Q: What chemical problem does this site on a GntR family transcriptional regulator pose?

A: It is mostly helical, with a small nonpolar patch of leucine, phenylalanine and alanines among acidic and basic side chains. A binder must cover that patch while accommodating both kinds of charge. All structures and binding effects here are computed, not measured.

Q: The target sequence is MGPIAGRGRARTTGGGRSSSLASEVARRLRAAIVDGEFDLGEALSEDGLASALGVSRTPVREALRMLQLQGLVEIVPKSGTYVFQPTEDEIFELCEYRTTLEIRAAQLALERNPDAALAAMRRAVEAMTDALAGNNTKAYGIADTAFHEAFFAHCGNRYLSDAYQMSLARVSALRVHLTFLATTEPARSFEEHRRIVEIFAEGRMAELEEILKAHIMRTRENYVLALRDRAARDTESKAAGLRRKLGLSS

The starting minibinder, our first template, is SSEDAEQDFENFLEAFKKVQEIRADGDLGEAEKAKRIVKITLKYAGKNIPEYLIVLVKIALNALKKALAQ

In silico complex, binder last:
């Protein structure tokens, strides 16, 4: 991967975007974090990132501050910078936020732009089918995000859409990082999305509210189980490493 | 009926579970994985609603593609 230096000192007027090396670094790091290339809670080296990207430390530091504002990294003074590490409480709160916003967005989309919202949801379900066919959990997570975004894209309320966008990076990252533990869970998720499409297409708003609530609460449960599983594996890996260092054998 | 829909989904879950076990089996080559997945897809073809069948068929096609790329 070559350097991502912008055009440097170029200035544009009339709709051109200013070159921002920090913005390009932020976009790359955001994609890598959301796509699972870094682990949750992983330490990020400013020097390592600068070297890998072929840039100085300054745009890397600026990019990390941008990502901190999005909730994707934590800059801990005198300790370092880390990929975000959600707690169970944060997962609960984010899912409550999703439930509140998504139900209202779905109501408005059904009222204002039902055909366009439905078409977008069906495209997302097709992408889910392809992701299952390829056993591609990352692609499934991307399709899942597109499915839920359909409500906001077609709700006809810019402020509601903007509010959701504030949380989108974290929502997307959770979908990719906290993968399904049970072998049948992808099939259950697919069925829930299929049912949401059916209920939306038939205009059954009370049932739509109920199924969205249930879907997001089950998602929360799955994320908490996945988070606990990651913590347990990390504990066992550290214990195994200590046994090796201490010369302990089976 | 509601009971029929529940049974169709249960059949889909059973088929999907078997497929995922085959996919995860590190001792199987891609040709053997594809052969077993096609067999599951054919076994469940008459027992699922179209949406579930499409998922299973696409999984089988993906497995065949991987086997041919070997």
């Amino acid at each position: 991967m070559g350097p991502i230096a912008g055009r440097g000192r170029a200035r544009t007027t009339g709709g051109g975007r200013s070159s921002s090396l920090a913005s390009e670094v932020a976009r790359r790091l955001r994609a890598a974090i959301v796509d699972g290339e870094f682990d949750l809670g992983e330490a990020l080296s400013e020097d390592g990132l600068a070297s890998a990207l072929g840039v100085s430390r300054t745009p890397v530091r600026e990019a990390l501050r941008m990502l901190q504002l999005q909730g994707l990294v934590e800059i801990v003074p005198k300790s370092g910078t880390y990929v975000f590490q959600p707690t169970e409480d944060e997962i609960f709160e984010l899912c409550e936020y999703r439930t509140t916003l998504e139900i209202r967005a779905a109501q408005l989309a059904l009222e204002r732009n039902p055909d366009a919202a439905l078409a977008a949801m069906r495209r997302a379900v097709e992408a889910m089918t392809d992701a299952l066919a390829g056993n591609n959990t990352k692609a499934y997570g991307i399709a899942d995000t597109a499915f839920h975004e359909a409500f906001f894209a077609h709700c006809g309320n810019r402020y509601l859409s903007d509010a959701y966008q504030m949380s989108l990076a974290r929502v997307s990252a959770l979908r990719v990082h906290l993968t399904f533990l049970a072998t049948t869970e992808p099939a259950r998720s697919f069925e829930e999305h299929r049912r949401i499409v059916e209920i939306f297409a038939e205009g059954r708003m009370a049932e739509l509210e109920e199924i969205l609530k249930a879907h997001i609460m089950r998602t929360r449960e799955n994320y908490v189980l996945a988070l606990r599983d990651r913590a347990a594996r990390d504990t066992e890996s550290k214990a195994a490493g200590l046994r090796r260092k201490l010369g302990l054998s089976s | 009926s509601s009971e029929d829909a529940e049974q169709d989904f249960e059949n889909f879950l059973e088929a999907f579970k078997k497929v995922q076990e085959i996919r995860a089996d590190g001792d199987l080559g891609e040709a053997e994985k594809a052969k077993r997945i096609v067999k599951i897809t054919l076994k469940y073809a008459g027992k699922n609603i179209p949406e579930y069948l499409i998922v299973l068929v696409k999984i089988a096609l993906n497995a065949l593609k991987k086997a041919l790329a070997q």

What happens with F9W, F16V and I59M?

A: This mutant is a poorer predicted binder. The binder's Phe16 covers target Leu132, Pro186 and Ala187, whereas valine reaches only Ala187. Trp9 loses Ala187, and although Met59 adds Leu132, binder Arg23 loses a hydrogen bond to that residue's backbone. Thinner nonpolar coverage may be responsible.

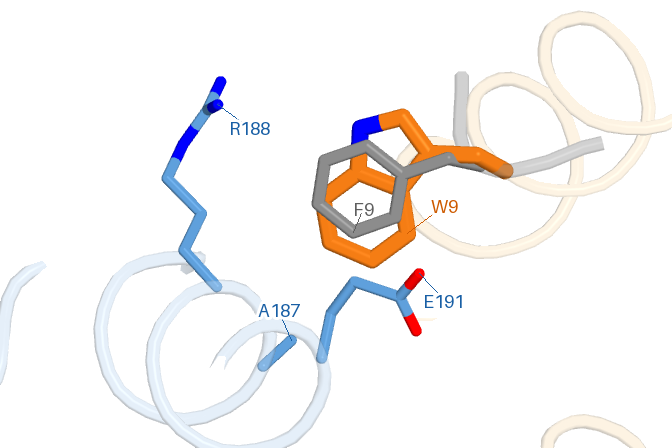
F9W beside target Ala187, Arg188 and Glu191, with the old side chain gray, the new one orange and target residues blue. Throughout, dashed lines are the polar contacts of just the one model drawn; the text counts only contacts that most of the models share.

Q: What about Q20Y, E51H and N62S?

A: Together they are expected to reduce affinity. Binder Gln20's hydrogen bond to target Asn135 gives way to tyrosine resting against Thr183. His51 gains a hydrogen bond to target Arg194, and Ser62 one to the Ala133 backbone, so extra hydrogen bonds do not guarantee improvement.

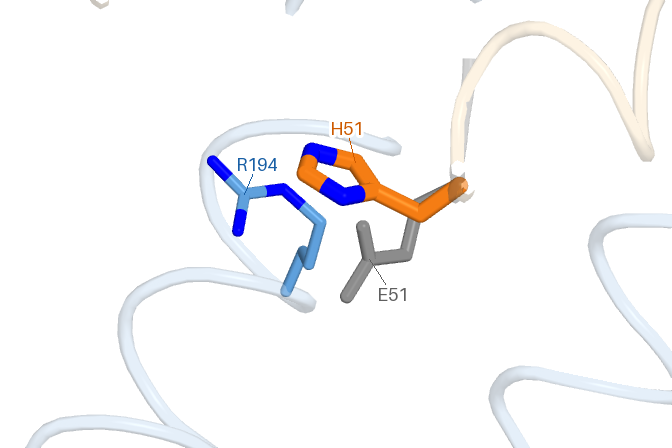
E51H beside target Arg194.

Q: And F16Y, K17L and R23Q, all in helix 1?

A: The mutant is predicted to bind far more weakly, with no reliable placement. In the template, Lys17 touches target Thr184, and Arg23 hydrogen-bonds to the backbone of Leu132 and Ala133. Glutamine may fall short, or tyrosine's hydroxyl may suit the nonpolar patch poorly.

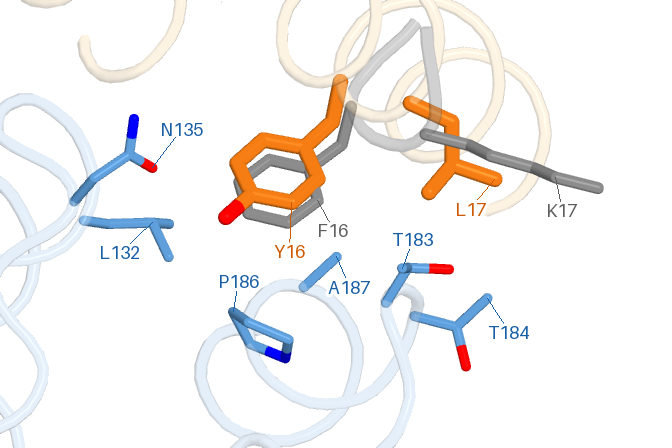
F16Y and K17L near target Leu132, Thr184, Pro186 and Ala187.

Q: What does Q20H do alone?

A: Predicted affinity is essentially unchanged. Histidine trades the hydrogen bond to target Asn135 for contact with Thr183, while binder Arg23 loses its hold on Leu132 and Asn135. Gln20's hydrogen bond thus seems replaceable, but the template stays.

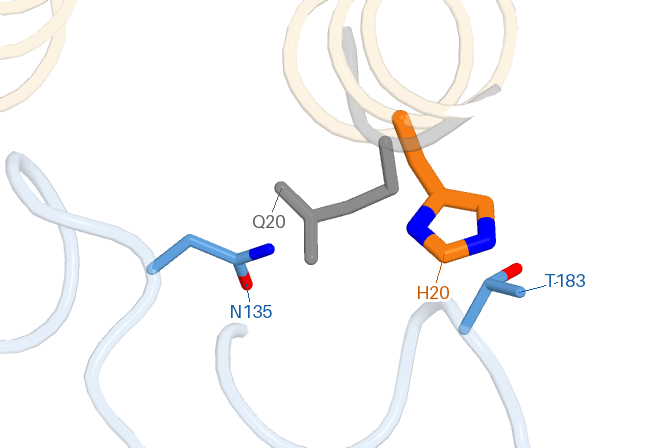
Q20H with target Asn135 and Thr183.

Q: How do F16L, Q20K and I59F fare?

A: They are computed to be strongly unfavorable, and the binder's position becomes uncertain. Leucine offers less surface than Phe16, while phenylalanine might crowd target Ala133, which binder Ile59 touches. Neither explanation is tested separately.

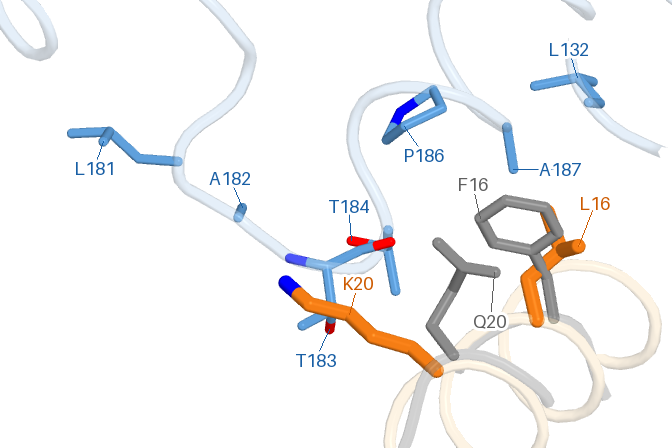
F16L and Q20K, overlaid on the template's pose, near target Leu132, Thr183, Pro186 and Ala187.

Q: What of K17S, R23K and Y52S?

A: This is expected to be a much weaker binder, without a dependable binding mode. Serine removes the ring that Tyr52, in helix 3, lays against and hydrogen-bonds to target Glu191. Lysine keeps Arg23's charge but lacks its broad array of hydrogen-bond donors. Either loss could matter.

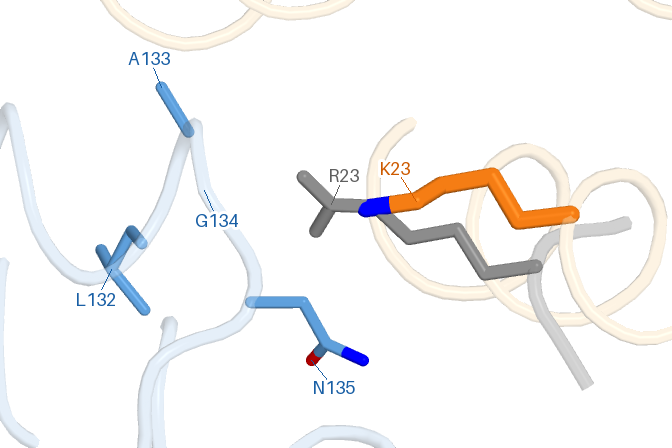
R23K near target Leu132, Ala133, Gly134 and Asn135.

Q: And F12W, L13N and F16W?

A: They are expected to reduce affinity sharply, and no convincing complex emerges. All three original side chains meet target Ala187. Two bulkier rings and a polar amide plausibly disrupt the close fit around its methyl group.

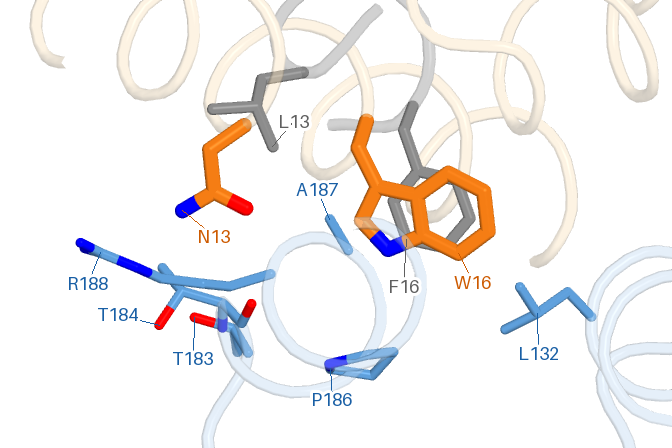
F16W and L13N near target Leu132, Pro186, Ala187 and Arg188.

Q: What about K58R in helix 3?

A: It is computed to be unfavorable. Both side chains lie against target Thr129 and form a salt bridge with Asp130, so the contacts do not explain the difference.

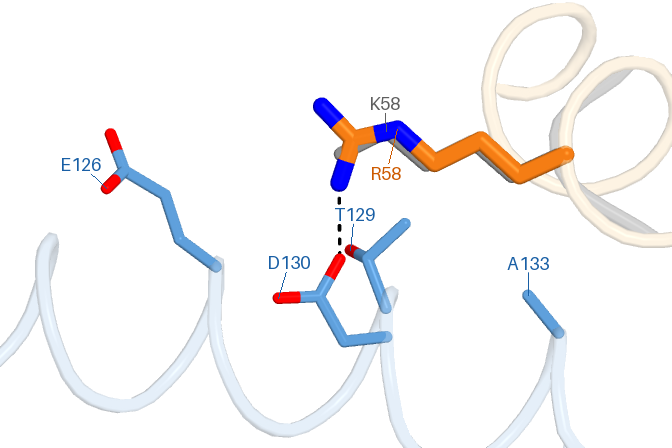
K58R with target Thr129 and Asp130.

Q: What follows from R23I, E51L and K58N?

A: The mutant is a far poorer predicted binder and cannot be placed with confidence. Isoleucine's side chain cannot make Arg23's hydrogen bonds, and asparagine cannot form Lys58's salt bridge with target Asp130. Losing both may matter, although Leu51's share is unknown.

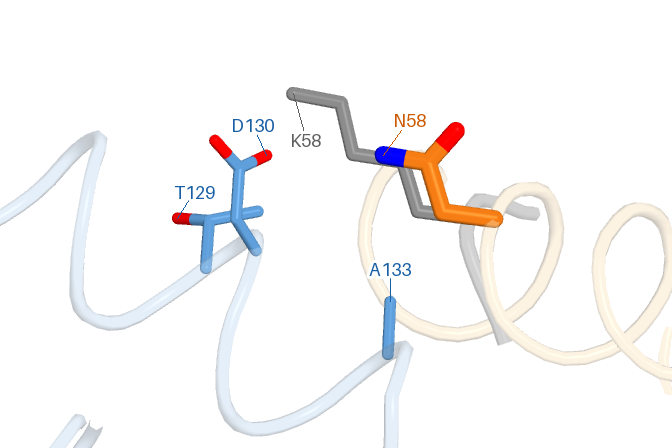
K58N near target Thr129, Asp130 and Ala133.

Q: What does the loop substitution E51R do?

A: This mutant is predicted to bind more tightly and becomes the template. Glu51 rests against target Arg194, which arginine only grazes. Binder Ile49 leaves Arg194, while Tyr52 gives up its Glu191 hydrogen bond and settles against Phe190 and Arg194. That repacking may help, as might positive charge near target Glu198.

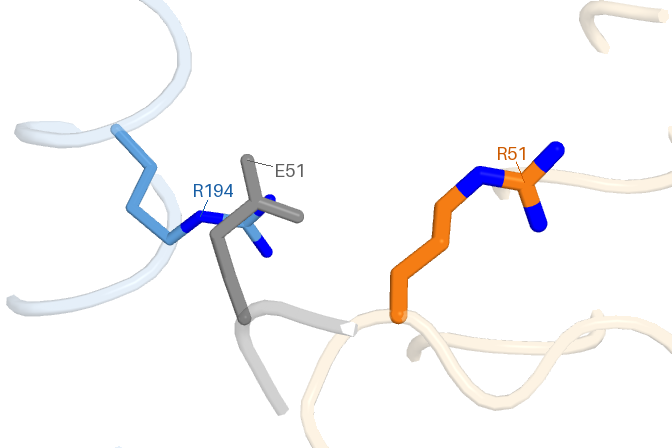
E51R near target Arg194, with the old binder overlaid on the new pose.

Q: How about A5E, A31I and P50N?

A: They are expected to enhance affinity, and all three carry forward. Positions 31 and 50 make no lasting target contact, and Glu5 sits near the like-charged target Glu198. Binder Arg51 now leans on Arg194, while Tyr52 regains its Glu191 hydrogen bond but leaves Phe190 and Arg194. These mixed shifts give no clear reason for the gain.

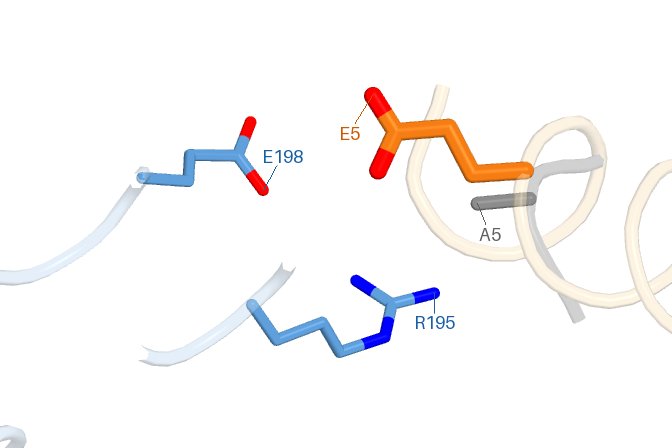
A5E near target Arg195 and Glu198.

Q: And K17A, E21K and G46K?

A: The result is a better predicted binder and the new template. Ala17 hardly reaches target Thr184, so Lys17's contact appears dispensable. Neither new lysine engages the target steadily. Replacing Gly46 could stabilize helix 2, but no substitution can be credited individually.

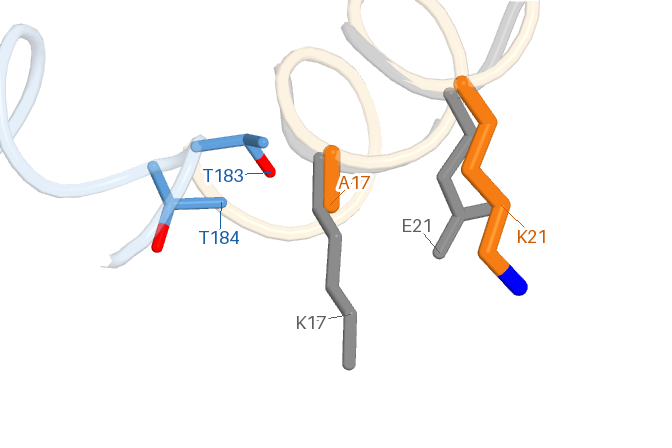
K17A and E21K near target Thr183 and Thr184.

Q: What does N11D do?

A: It is computed to be about neutral and is not kept. Neither side chain at this helix 1 position has a persistent target contact, which probably explains the tolerance.

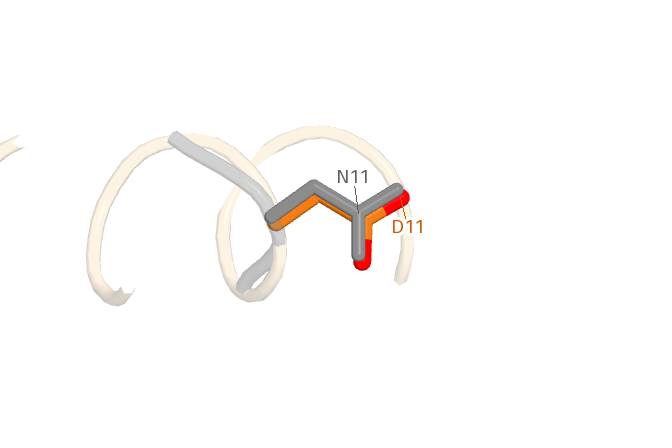
N11D, with no target residue close enough to draw.

Q: What about R23T?

A: This single substitution is computed to be highly unfavorable. Threonine loses the hydrogen bonds to the backbone of target Leu132 and Ala133, and scarcely brushes Asn135. Binder Asn62 gains a hydrogen bond to Ala133, apparently without compensating. Arginine's reach and donors seem suited to the exposed carbonyls at the end of this target helix, consistent with the losses in every earlier mutant that replaces it.

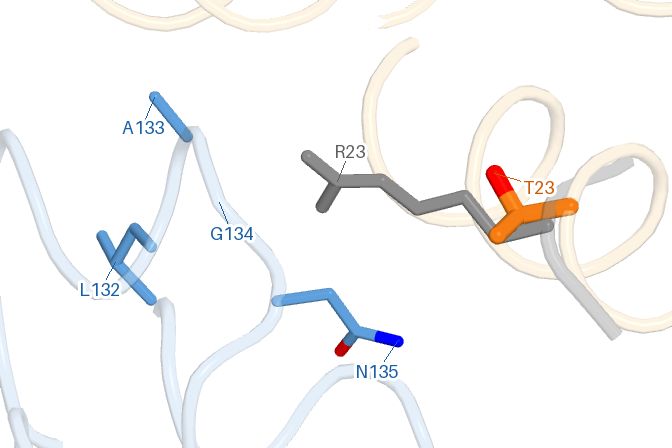
R23T beside target Leu132, Ala133, Gly134 and Asn135.

Q: How do S2D, N11D and I49P fare?

A: The mutant is expected to be a far weaker binder, with no trustworthy pose, although none of these positions steadily contacts the target in the template. Since N11D alone is neutral, suspicion falls on the others. Proline might distort the loop leading into helix 3.

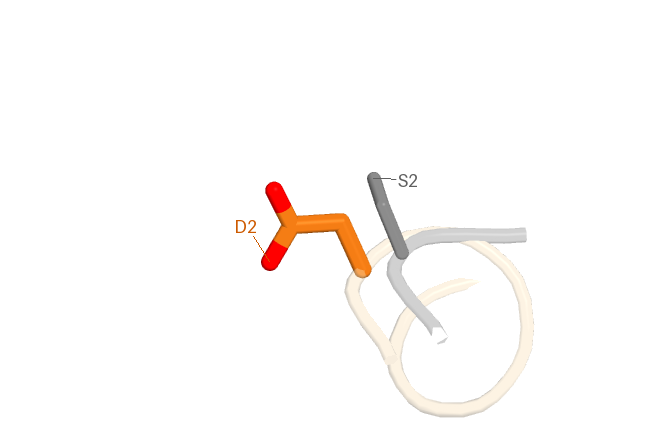
S2D, overlaid on the template's pose, with no target residue close enough to draw.

Q: And Q7E?

A: Predicted binding stays about the same, so the template stands. Neither glutamine nor glutamate at this helix 1 position engages the target consistently.

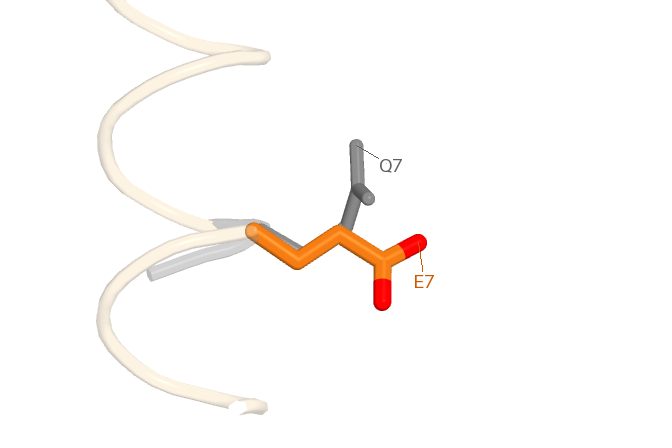
Q7E, with no target residue near enough to show.

Q: What happens when Q7E joins R51E and N62S?

A: That combination is predicted to bind more weakly. In the template, binder Arg51 forms a salt bridge with target Glu198 despite lying near the like-charged Arg194. Glu51 pairs with Arg194 instead, and Ser62 replaces packing on Ala133 with a backbone hydrogen bond. Given the earlier gain from E51R, the reversal probably contributes, though N62S may too.

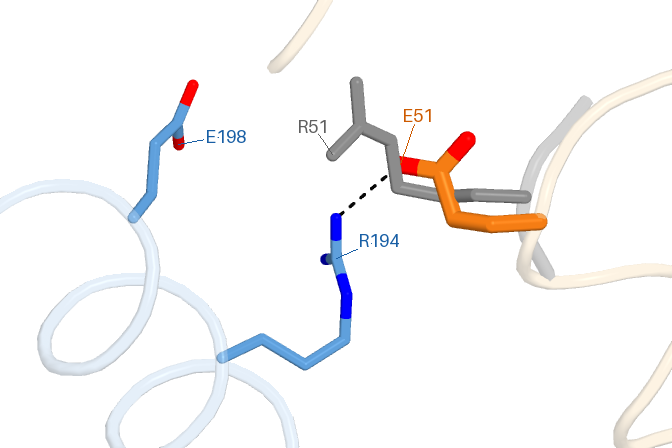
R51E with target Arg194 and Glu198.

Q: Which design is best overall?

A: It is the template carrying A5E, K17A, E21K, A31I, G46K, P50N and E51R, expected to be a far stronger binder than the start, with a confidently modelled interface.

Its sequence is SSEDEEQDFENFLEAFAKVQKIRADGDLGEIEKAKRIVKITLKYAKKNINRYLIVLVKIALNALKKALAQ

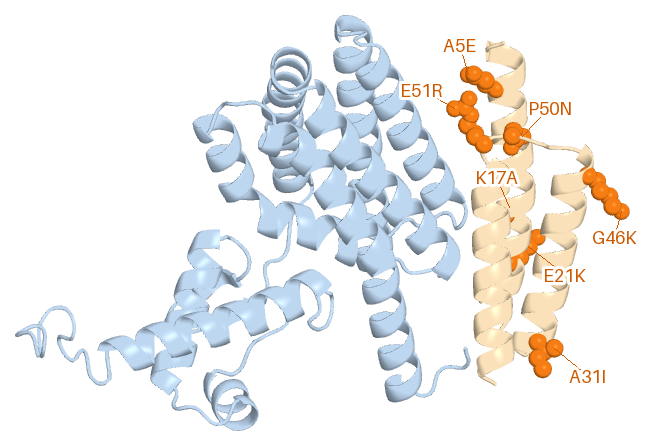
The final complex, with the target pale blue, the binder pale orange and side chains that differ from the start as orange spheres.

Q: What does this target want from a binder?

A: The predictions favor nonpolar side chains over the patch: binder Phe9, Leu13 and Phe16 around target Thr184, Ala187 and Arg188, Val55 on Phe190, and Ile59 on Ala133. Every mutant replacing Phe16 is a poorer predicted binder, though each carries other substitutions.

Around that core, they favor binder Arg23 for the Leu132 and Ala133 backbone, lysine over arginine at 58 for Asp130, and arginine over glutamate at 51 near Glu198. Binder Tyr52 supplies a ring and hydroxyl for target Glu191 and Arg194, while position 20 accepts glutamine or histidine.

They argue most clearly against shortening Arg23, and more tentatively against resizing Phe16, putting polar groups into the nonpolar patch, or placing proline at 49.